The target is a PD-(D/E)XK endonuclease-like domain-containing protein.

Target sequence: MAAYLVTHSLLSSWLHLIRENPYEDLTTEGDPLAEFVLVLRREPTPRTEAMQNGIDFENLVTCIVNGHDDPNNPWSWAAGQIAAIINGGQLQFKARRKIQVRGMDVVLYGRLDALKAGTIYDIKFSKGYERGKFYSSTQHPTYMLLIPEAQTFSYLVSNGMDVWTECYRRDETPDICPIIADFFDWLDAFGLMDVFKEHWKAL

Starting minibinder: SELERQLAFWEPIFAPLREQLQELQRKADESGDDPKYIDAFAEVKPVAAFARKQVKDLKLMIFAEAAQEARQ

Predicted structure:
Amino acid sequence: MAAYLVTHSLLSSWLHLIRENPYEDLTTEGDPLAEFVLVLRREPTPRTEAMQNGIDFENLVTCIVNGHDDPNNPWSWAAGQIAAIINGGQLQFKARRKIQVRGMDVVLYGRLDALKAGTIYDIKFSKGYERGKFYSSTQHPTYMLLIPEAQTFSYLVSNGMDVWTECYRRDETPDICPIIADFFDWLDAFGLMDVFKEHWKAL
Amino acid sequence: SELERQLAFWEPIFAPLREQLQELQRKADESGDDPKYIDAFAEVKPVAAFARKQVKDLKLMIFAEAAQEARQ
């Protein structure tokens, strides 16, 4: 029996399509349905400046954890604060778990930025942050299922100058399985289940 | 269909609002966030958001109709 891959980023892309987004960039032409179908087909997408800044910031944090200072980088203070938090943890930890949803075998997969002392950490680089931004995210519910021993998920957020922490305990984290079930029901209703099964096999 | 007629109504409404937001953002950036451009952007934003929402919802409904017909 075939198993199918599900990630928080796939679920997040779907929810971006079906939910209202108060942070939506109205200055772009944007076609959310077409964008989701590209994600579902695993088509490459161009890297935006925002995505590149996130990659660069995470790399800087990693460099600092590894003992390499970059004093000329304007983000080094903020990256250093985050590096101090995650130092001594398991970095870039890959996790997977087989589950069953709607009679389908699912491989849930994620890569953690850090796992330390029962806390999962995710680094977010963002120019705009408000408290509670990640309340409805699929990321902490997904990763809490992937790492059943974890008690806390912490988003470590920076704009390059400041650092914020947004934490969720296990007892306040919803189960991801009903969300995956809704995703599959939606895919079936919209005639996209075969596209998913073609491109998201877990092998 | 009625959904396609509604989409043909809303799509051309959104495009100029998007362009207006783009221009106001450019002027704000060039001026170091002069309040007149920030305020004008904030005034246009709710109208643009409403138009975008109409286009998005109609596209989803048209897509759902096509999927339902294909399954029959």
């Amino acid at each position: 029996m075939a198993a199918y891959l599900v990630t928080h980023s796939l679920l997040s892309s779907w929810l971006h399509l079906i939910r209202e987004n108060p942070y939506e960039d109205l200055t772009t032409e944007g076609d959310p349905l077409a964008e989701f179908v590209l994600v579902l087909r695993r088509e490459p997408t161009p890297r935006t400046e925002a995505m590149q800044n996130g990659i660069d910031f995470e790399n800087l944090v990693t460099c600092i954890v590894n003992g390499h200072d970059d004093p000329n980088n304007p983000w080094s203070w903020a990256a250093g604060q985050i590096a101090a938090i995650i130092n001594g943890g398991q970095l870039q930890f890959k996790a997977r778990r087989k589950i069953q949803v709607r009679g389908m075998d699912v491989v849930l997969y994620g890569r953690l930025d850090a796992l330390k002392a029962g806390t999962i950490y995710d680094i977010k680089f963002s120019k705009g942050y408000e408290r509670g931004k990640f309340y409805s995210s699929t990321q902490h519910p997904t990763y809490m299922l992937l790492i059943p021993e974890a008690q806390t998920f912490s988003y470590l957020v920076s704009n390059g100058m400041d650092v914020w922490t947004e934490c969720y305990r296990r007892d306040e984290t919803p189960d991801i399985c009903p969300i995956i079930a809704d995703f599959f029901d939606w895919l079936d209703a919209f005639g996209l289940m075969d596209v998913f099964k073609e491109h998201w096999k877990a092998l | 269909s009625e959904l396609e007629r509604q989409l043909a109504f809303w799509e051309p409404i959104f495009a100029p609002l998007r362009e207006q937001l783009q221009e106001l953002q450019r002027k704000a950036d060039e001026s170091g966030d002069d309040p007149k451009y920030i305020d004008a952007f904030a005034e246009v934003k709710p109208v643009a958001a409403f138009a975008r929402k109409q286009v998005k919802d109609l596209k989803l409904m048209i897509f759902a109709e096509a999927a339902q017909e294909a399954r029959q």

All structures and mutation effects here are computed predictions, not measurements.

The first mutant is K45M/L60I, or K45->M/L60->I, both in the binder's second helix. K45 rests against the target's loop residue L26, and L60 against its helical residues L17 and L33. The predicted binding call is about unchanged from the start. The binder shifts: M45 meets target P22 and Y23, and I60 adds target W186 and F190, while the first helix loses contacts with target T27 and E29. Gains and losses may cancel, and the starting sequence remains the working design.

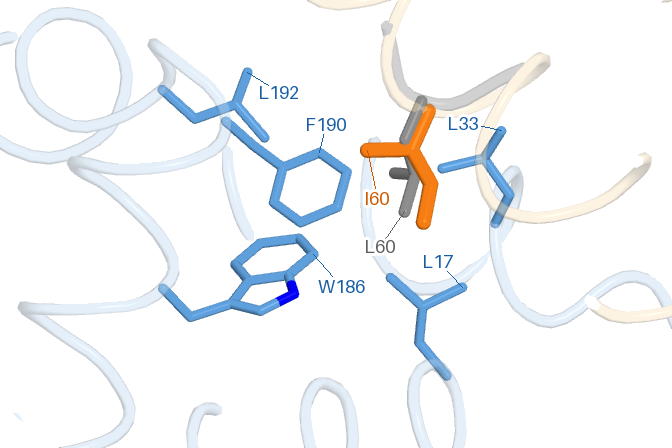
L60->I near target L17, L33, W186 and F190, with the old binder laid onto the new pose (old side chain gray, new orange, target residues blue). Throughout, dashed lines are the polar contacts of just the one model drawn; the description keeps to bonds found in a majority of the models.

F41->Q/K56->Q also alters the second helix. F41 touches target T27, while K56 lies against target L17 and hydrogen-bonds to the backbone of L17 and R19. The computed verdict is an impaired binder. No reliable bound arrangement emerges. Glutamine has neither phenylalanine's ring nor lysine's charge and reach, so either mutation could be responsible.

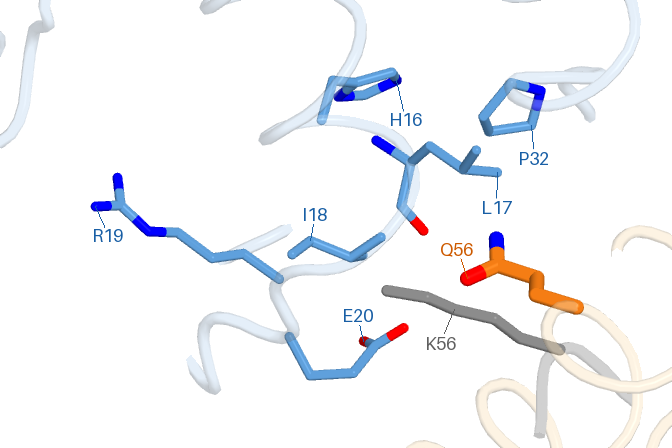
K56->Q beside target L17, R19 and P32.

In Q22->W/K53->H, the first-helix Q22 starts out touching target T27 and hydrogen-bonding to its backbone, and the second-helix K53 forms a salt bridge with target E20. Binding-wise, the mutant is predicted to be impaired. Its placement is uncertain, but tryptophan may be unable to copy the hydrogen bond, and the shorter, mostly neutral histidine is a poor partner for glutamate.

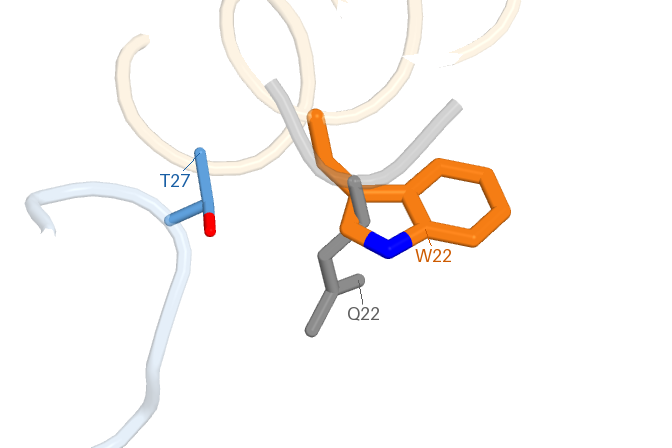
Q22->W next to target T27.

R18->I/R52->T replaces an arginine in each helix. R18 lies along target T27, T28 and E29, and R52 touches target L26 and pairs with E24. Modelled binding trails that of the working design by a wide margin. There is no dependable pose to inspect, though short, uncharged side chains plausibly cannot reach or complement this acidic loop.

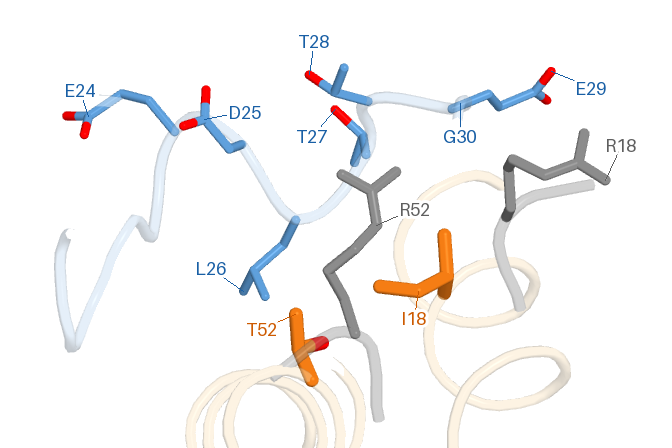
R52->T and R18->I along the target stretch from E24 to G30.

K45->A/K56->A exchanges the lysine resting on target L26 and the one bonded to the target backbone at L17 and R19. Predicted recognition of the target is far poorer than in the working design. The mutant cannot be placed with confidence. Alanine's side chain offers little surface and no hydrogen bond, which could matter at either site.

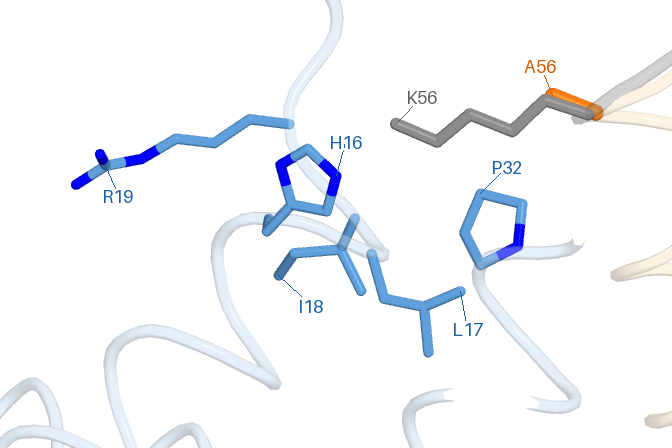
K56->A with target L17, R19 and P32.

Q22->Y/K45->I changes two binder residues facing the same target loop, Q22 at T27 and K45 at L26. The computed call is weakened binding. The contacts cannot be read reliably. As with tryptophan, a ring at position 22 may forfeit glutamine's backbone hydrogen bond, although neither aromatic is tested alone.

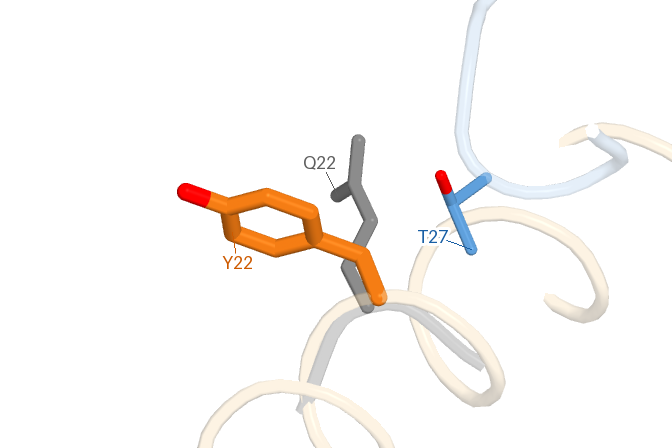
Q22->Y near target T27, with the mutant laid onto the working design's pose.

Next comes L21->S/F41->N. L21, in the first helix, contacts target L26, and F41, in the second, contacts the neighboring T27. The predicted verdict is a severely impaired binder. No trustworthy complex results. Small polar side chains probably remove the nonpolar surface against which this loop settles.

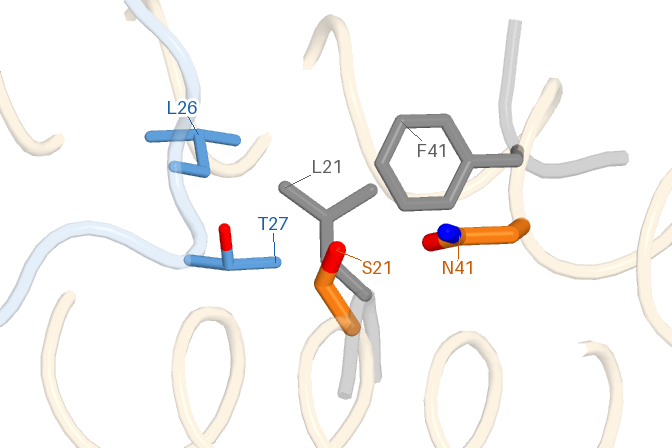
L21->S and F41->N beside target L26 and T27.

L21->D/A64->I involves separate parts of the interface, with L21 against target L26 and A64, late in the second helix, against target F190. In terms of binding, the mutant is expected to be much worse. Its pose is unresolved. A charge beside target L26 would be unfavorable, consistent with the serine mutant, but the branched isoleucine may also fit badly.

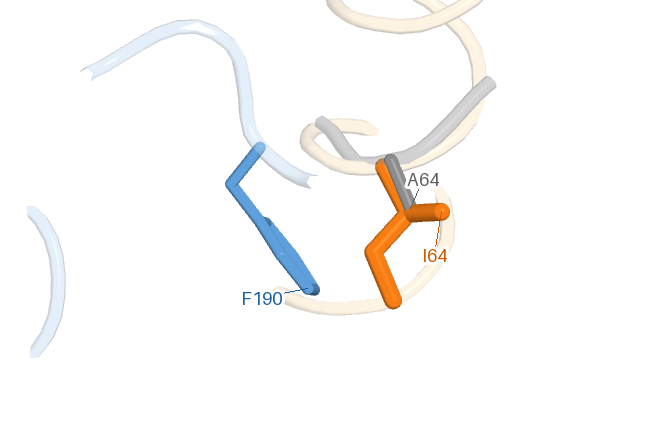
A64->I near target F190, with the mutant laid onto the working design's pose.

K45->M/K56->G returns to the lysines that meet target L26 and the target backbone at L17 and R19. Predicted binding falls short of the working design's. No clear pose is found. Because M45 is tolerated alongside I60, suspicion falls on glycine, which removes the side-chain hydrogen bonds and tends to destabilize helices.

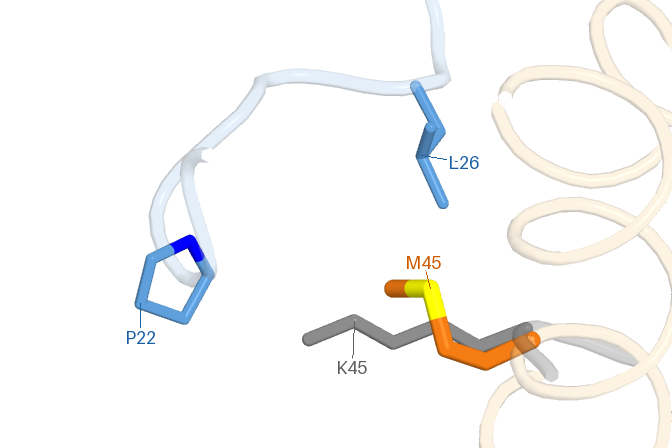
K45->M near target P22 and L26, with the mutant laid onto the working design's pose.

F41->T/A67->L swaps the ring touching target T27 and a second-helix alanine touching target F190. Modelled recognition is poorer than in the working design. With the placement in doubt, the cause stays open: threonine may cover too little of the loop, or leucine may crowd target F190.

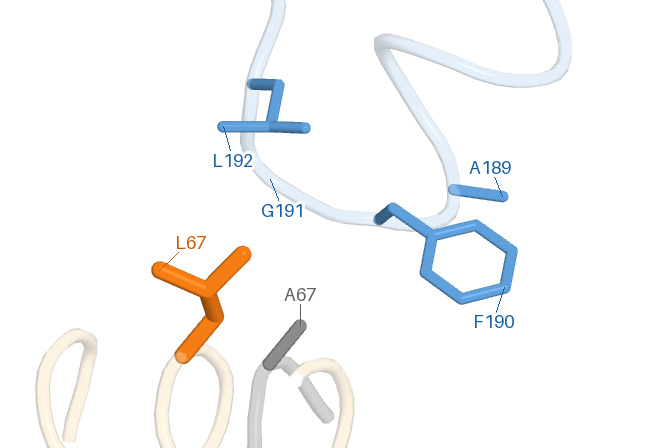
A67->L beside target A189, F190, G191 and L192.

In K59->R/A67->S, the second-helix K59 begins in a salt bridge with target D31, and A67 sits against target F190. The predicted binding call is essentially unchanged. R59 keeps the bridge and also leans on D31, while S67 hydrogen-bonds to the backbone of F190. Preserving charge at one site and small size at the other seems sufficient. Neither mutation is carried forward, so the working design is still the starting sequence.

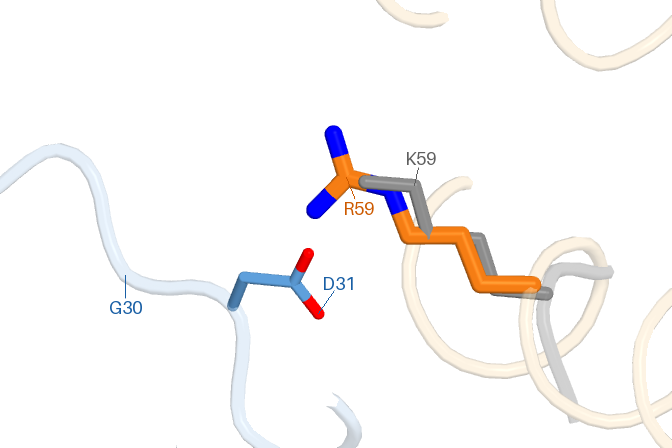
K59->R with target G30 and D31.

L60->M/A67->W changes the leucine lying against target L17 and L33, together with the alanine at target F190. The computed verdict is a greatly impaired binder. It has no well-defined position on the target. Given the leucine and serine results, too much bulk at binder position 67 is a reasonable explanation, though methionine may contribute.

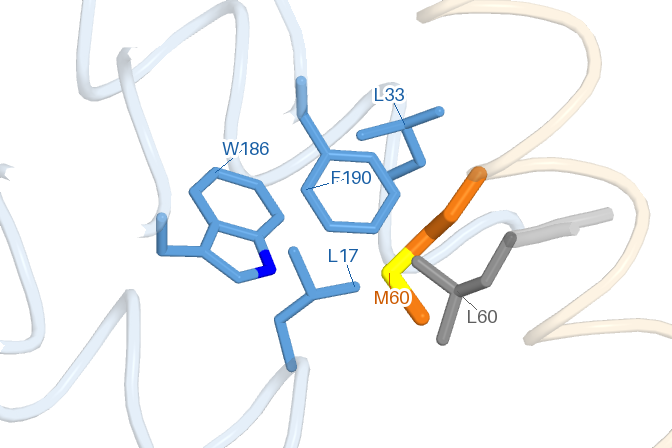
L60->M among target L17, L33, W186 and F190.

F63->Q/A64->L alters neighbors in the second helix. F63 contacts target L33, F190 and L192, and A64 touches F190. Binding-wise, the mutant is predicted to be greatly improved. Q63 gives up L192 but stays against L33 and F190 and hydrogen-bonds to the F190 backbone, while L64 covers target A189 as well as F190. Elsewhere, binder K59 settles against target D31, and binder R71 bonds to the backbone of target A189.

The likely gain is backbone hydrogen bonding combined with broader nonpolar contact, although neither mutation can be credited alone. The earlier isoleucine at position 64 differs in shape and comes paired with L21->D, so it need not conflict with this reading. This mutant becomes the working design.

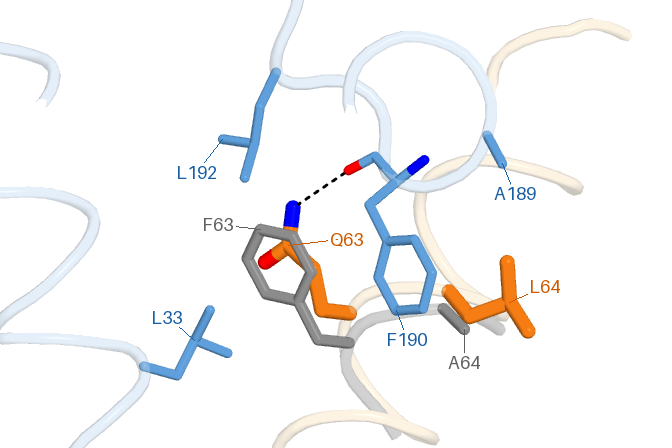
F63->Q and A64->L with target L33, A189, F190 and L192.

On that background, F14->L/P16->S changes the first helix, where F14 only grazes target L26 and P16 has no lasting contact with the target. Predicted binding surpasses that of the working design. Neither new residue touches the target consistently, so the contacts do not explain the gain. Replacing proline might allow a more regular helix, but that is conjecture. Both mutations join the working design.

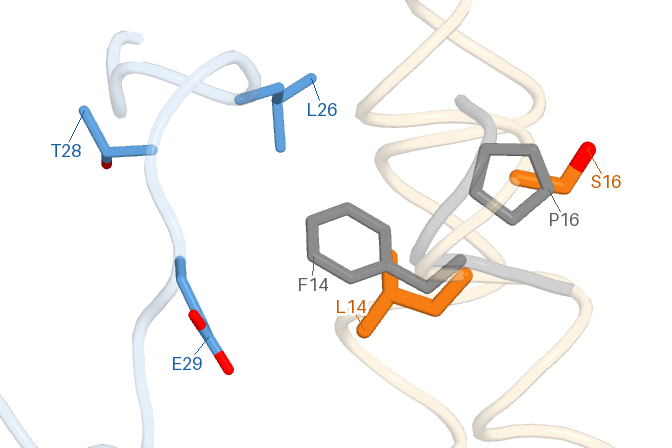
F14->L and P16->S, shown with target L26, T28 and E29.

L21->I/Q63->Y replaces the leucine at target L26 and the glutamine that touches target L33 and F190 and bonds to the F190 backbone. Computed recognition of the target is far poorer than in the working design. I21 still meets L26, and Y63 contacts target L33, F190 and L192, but the hydrogen bond is gone. Binder F41 and K45 also lose hold of target T27 and L26, although binder K53 and R71 gain contact with target E20 and A189. The missing bond, a looser grip on the loop, or both could explain the drop. The mutant is set aside.

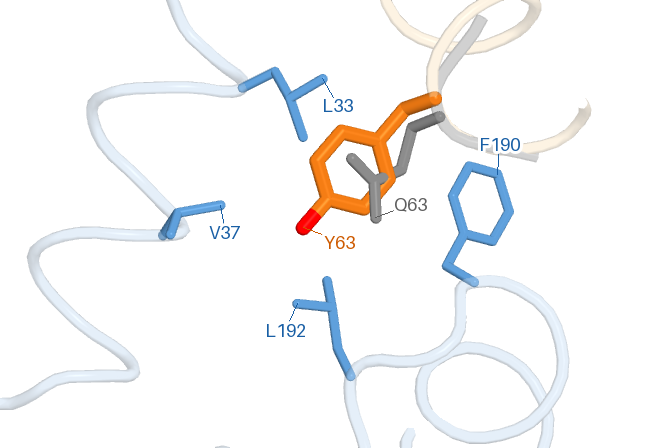
Q63->Y among target L33, V37, F190 and L192.

The best design overall carries F14->L/P16->S/F63->Q/A64->L and is predicted to bind far better than the start.

Final sequence: SELERQLAFWEPILASLREQLQELQRKADESGDDPKYIDAFAEVKPVAAFARKQVKDLKLMIQLEAAQEARQ

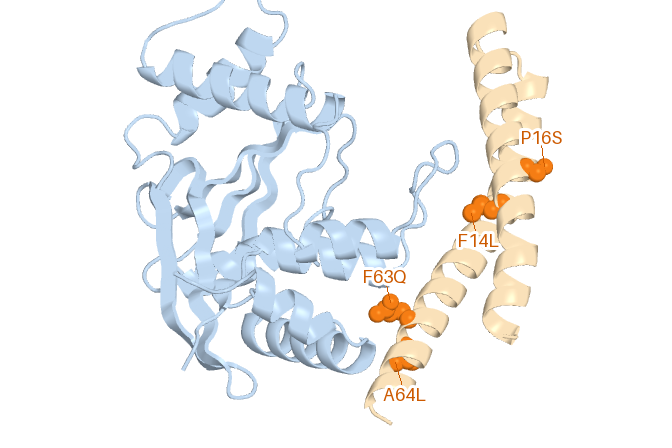
The final complex, with the target pale blue, the binder pale orange and the side chains that differ from the start as orange spheres.

The predictions favor a binder that combines nonpolar contact with hydrogen bonds to the target's backbone. Around target L33, A189 and F190, this means an aliphatic residue at binder position 60, glutamine at 63 paired with leucine at 64, and a small residue at 67, with binder R71 reaching the backbone of target D188 and A189.

Along the target loop from D25 to D31, they favor nonpolar L21 and F41 on the binder, the hydrogen-bonding Q22, the long arginines R18 and R52, and lysine or arginine at 59 opposite target D31. Binder K56 holds the backbone of target L17 and R19, and every mutant that replaces it fares worse. Away from the contacts, the binder's L14 and S16 are favored as a pair.

The predictions argue against aromatics at binder positions 22 and 63, bulk at 67, polar replacements at 21 and 41, and short, neutral side chains at 18, 52 and 56. Because every mutation comes with a partner, each of these single-position preferences remains an inference.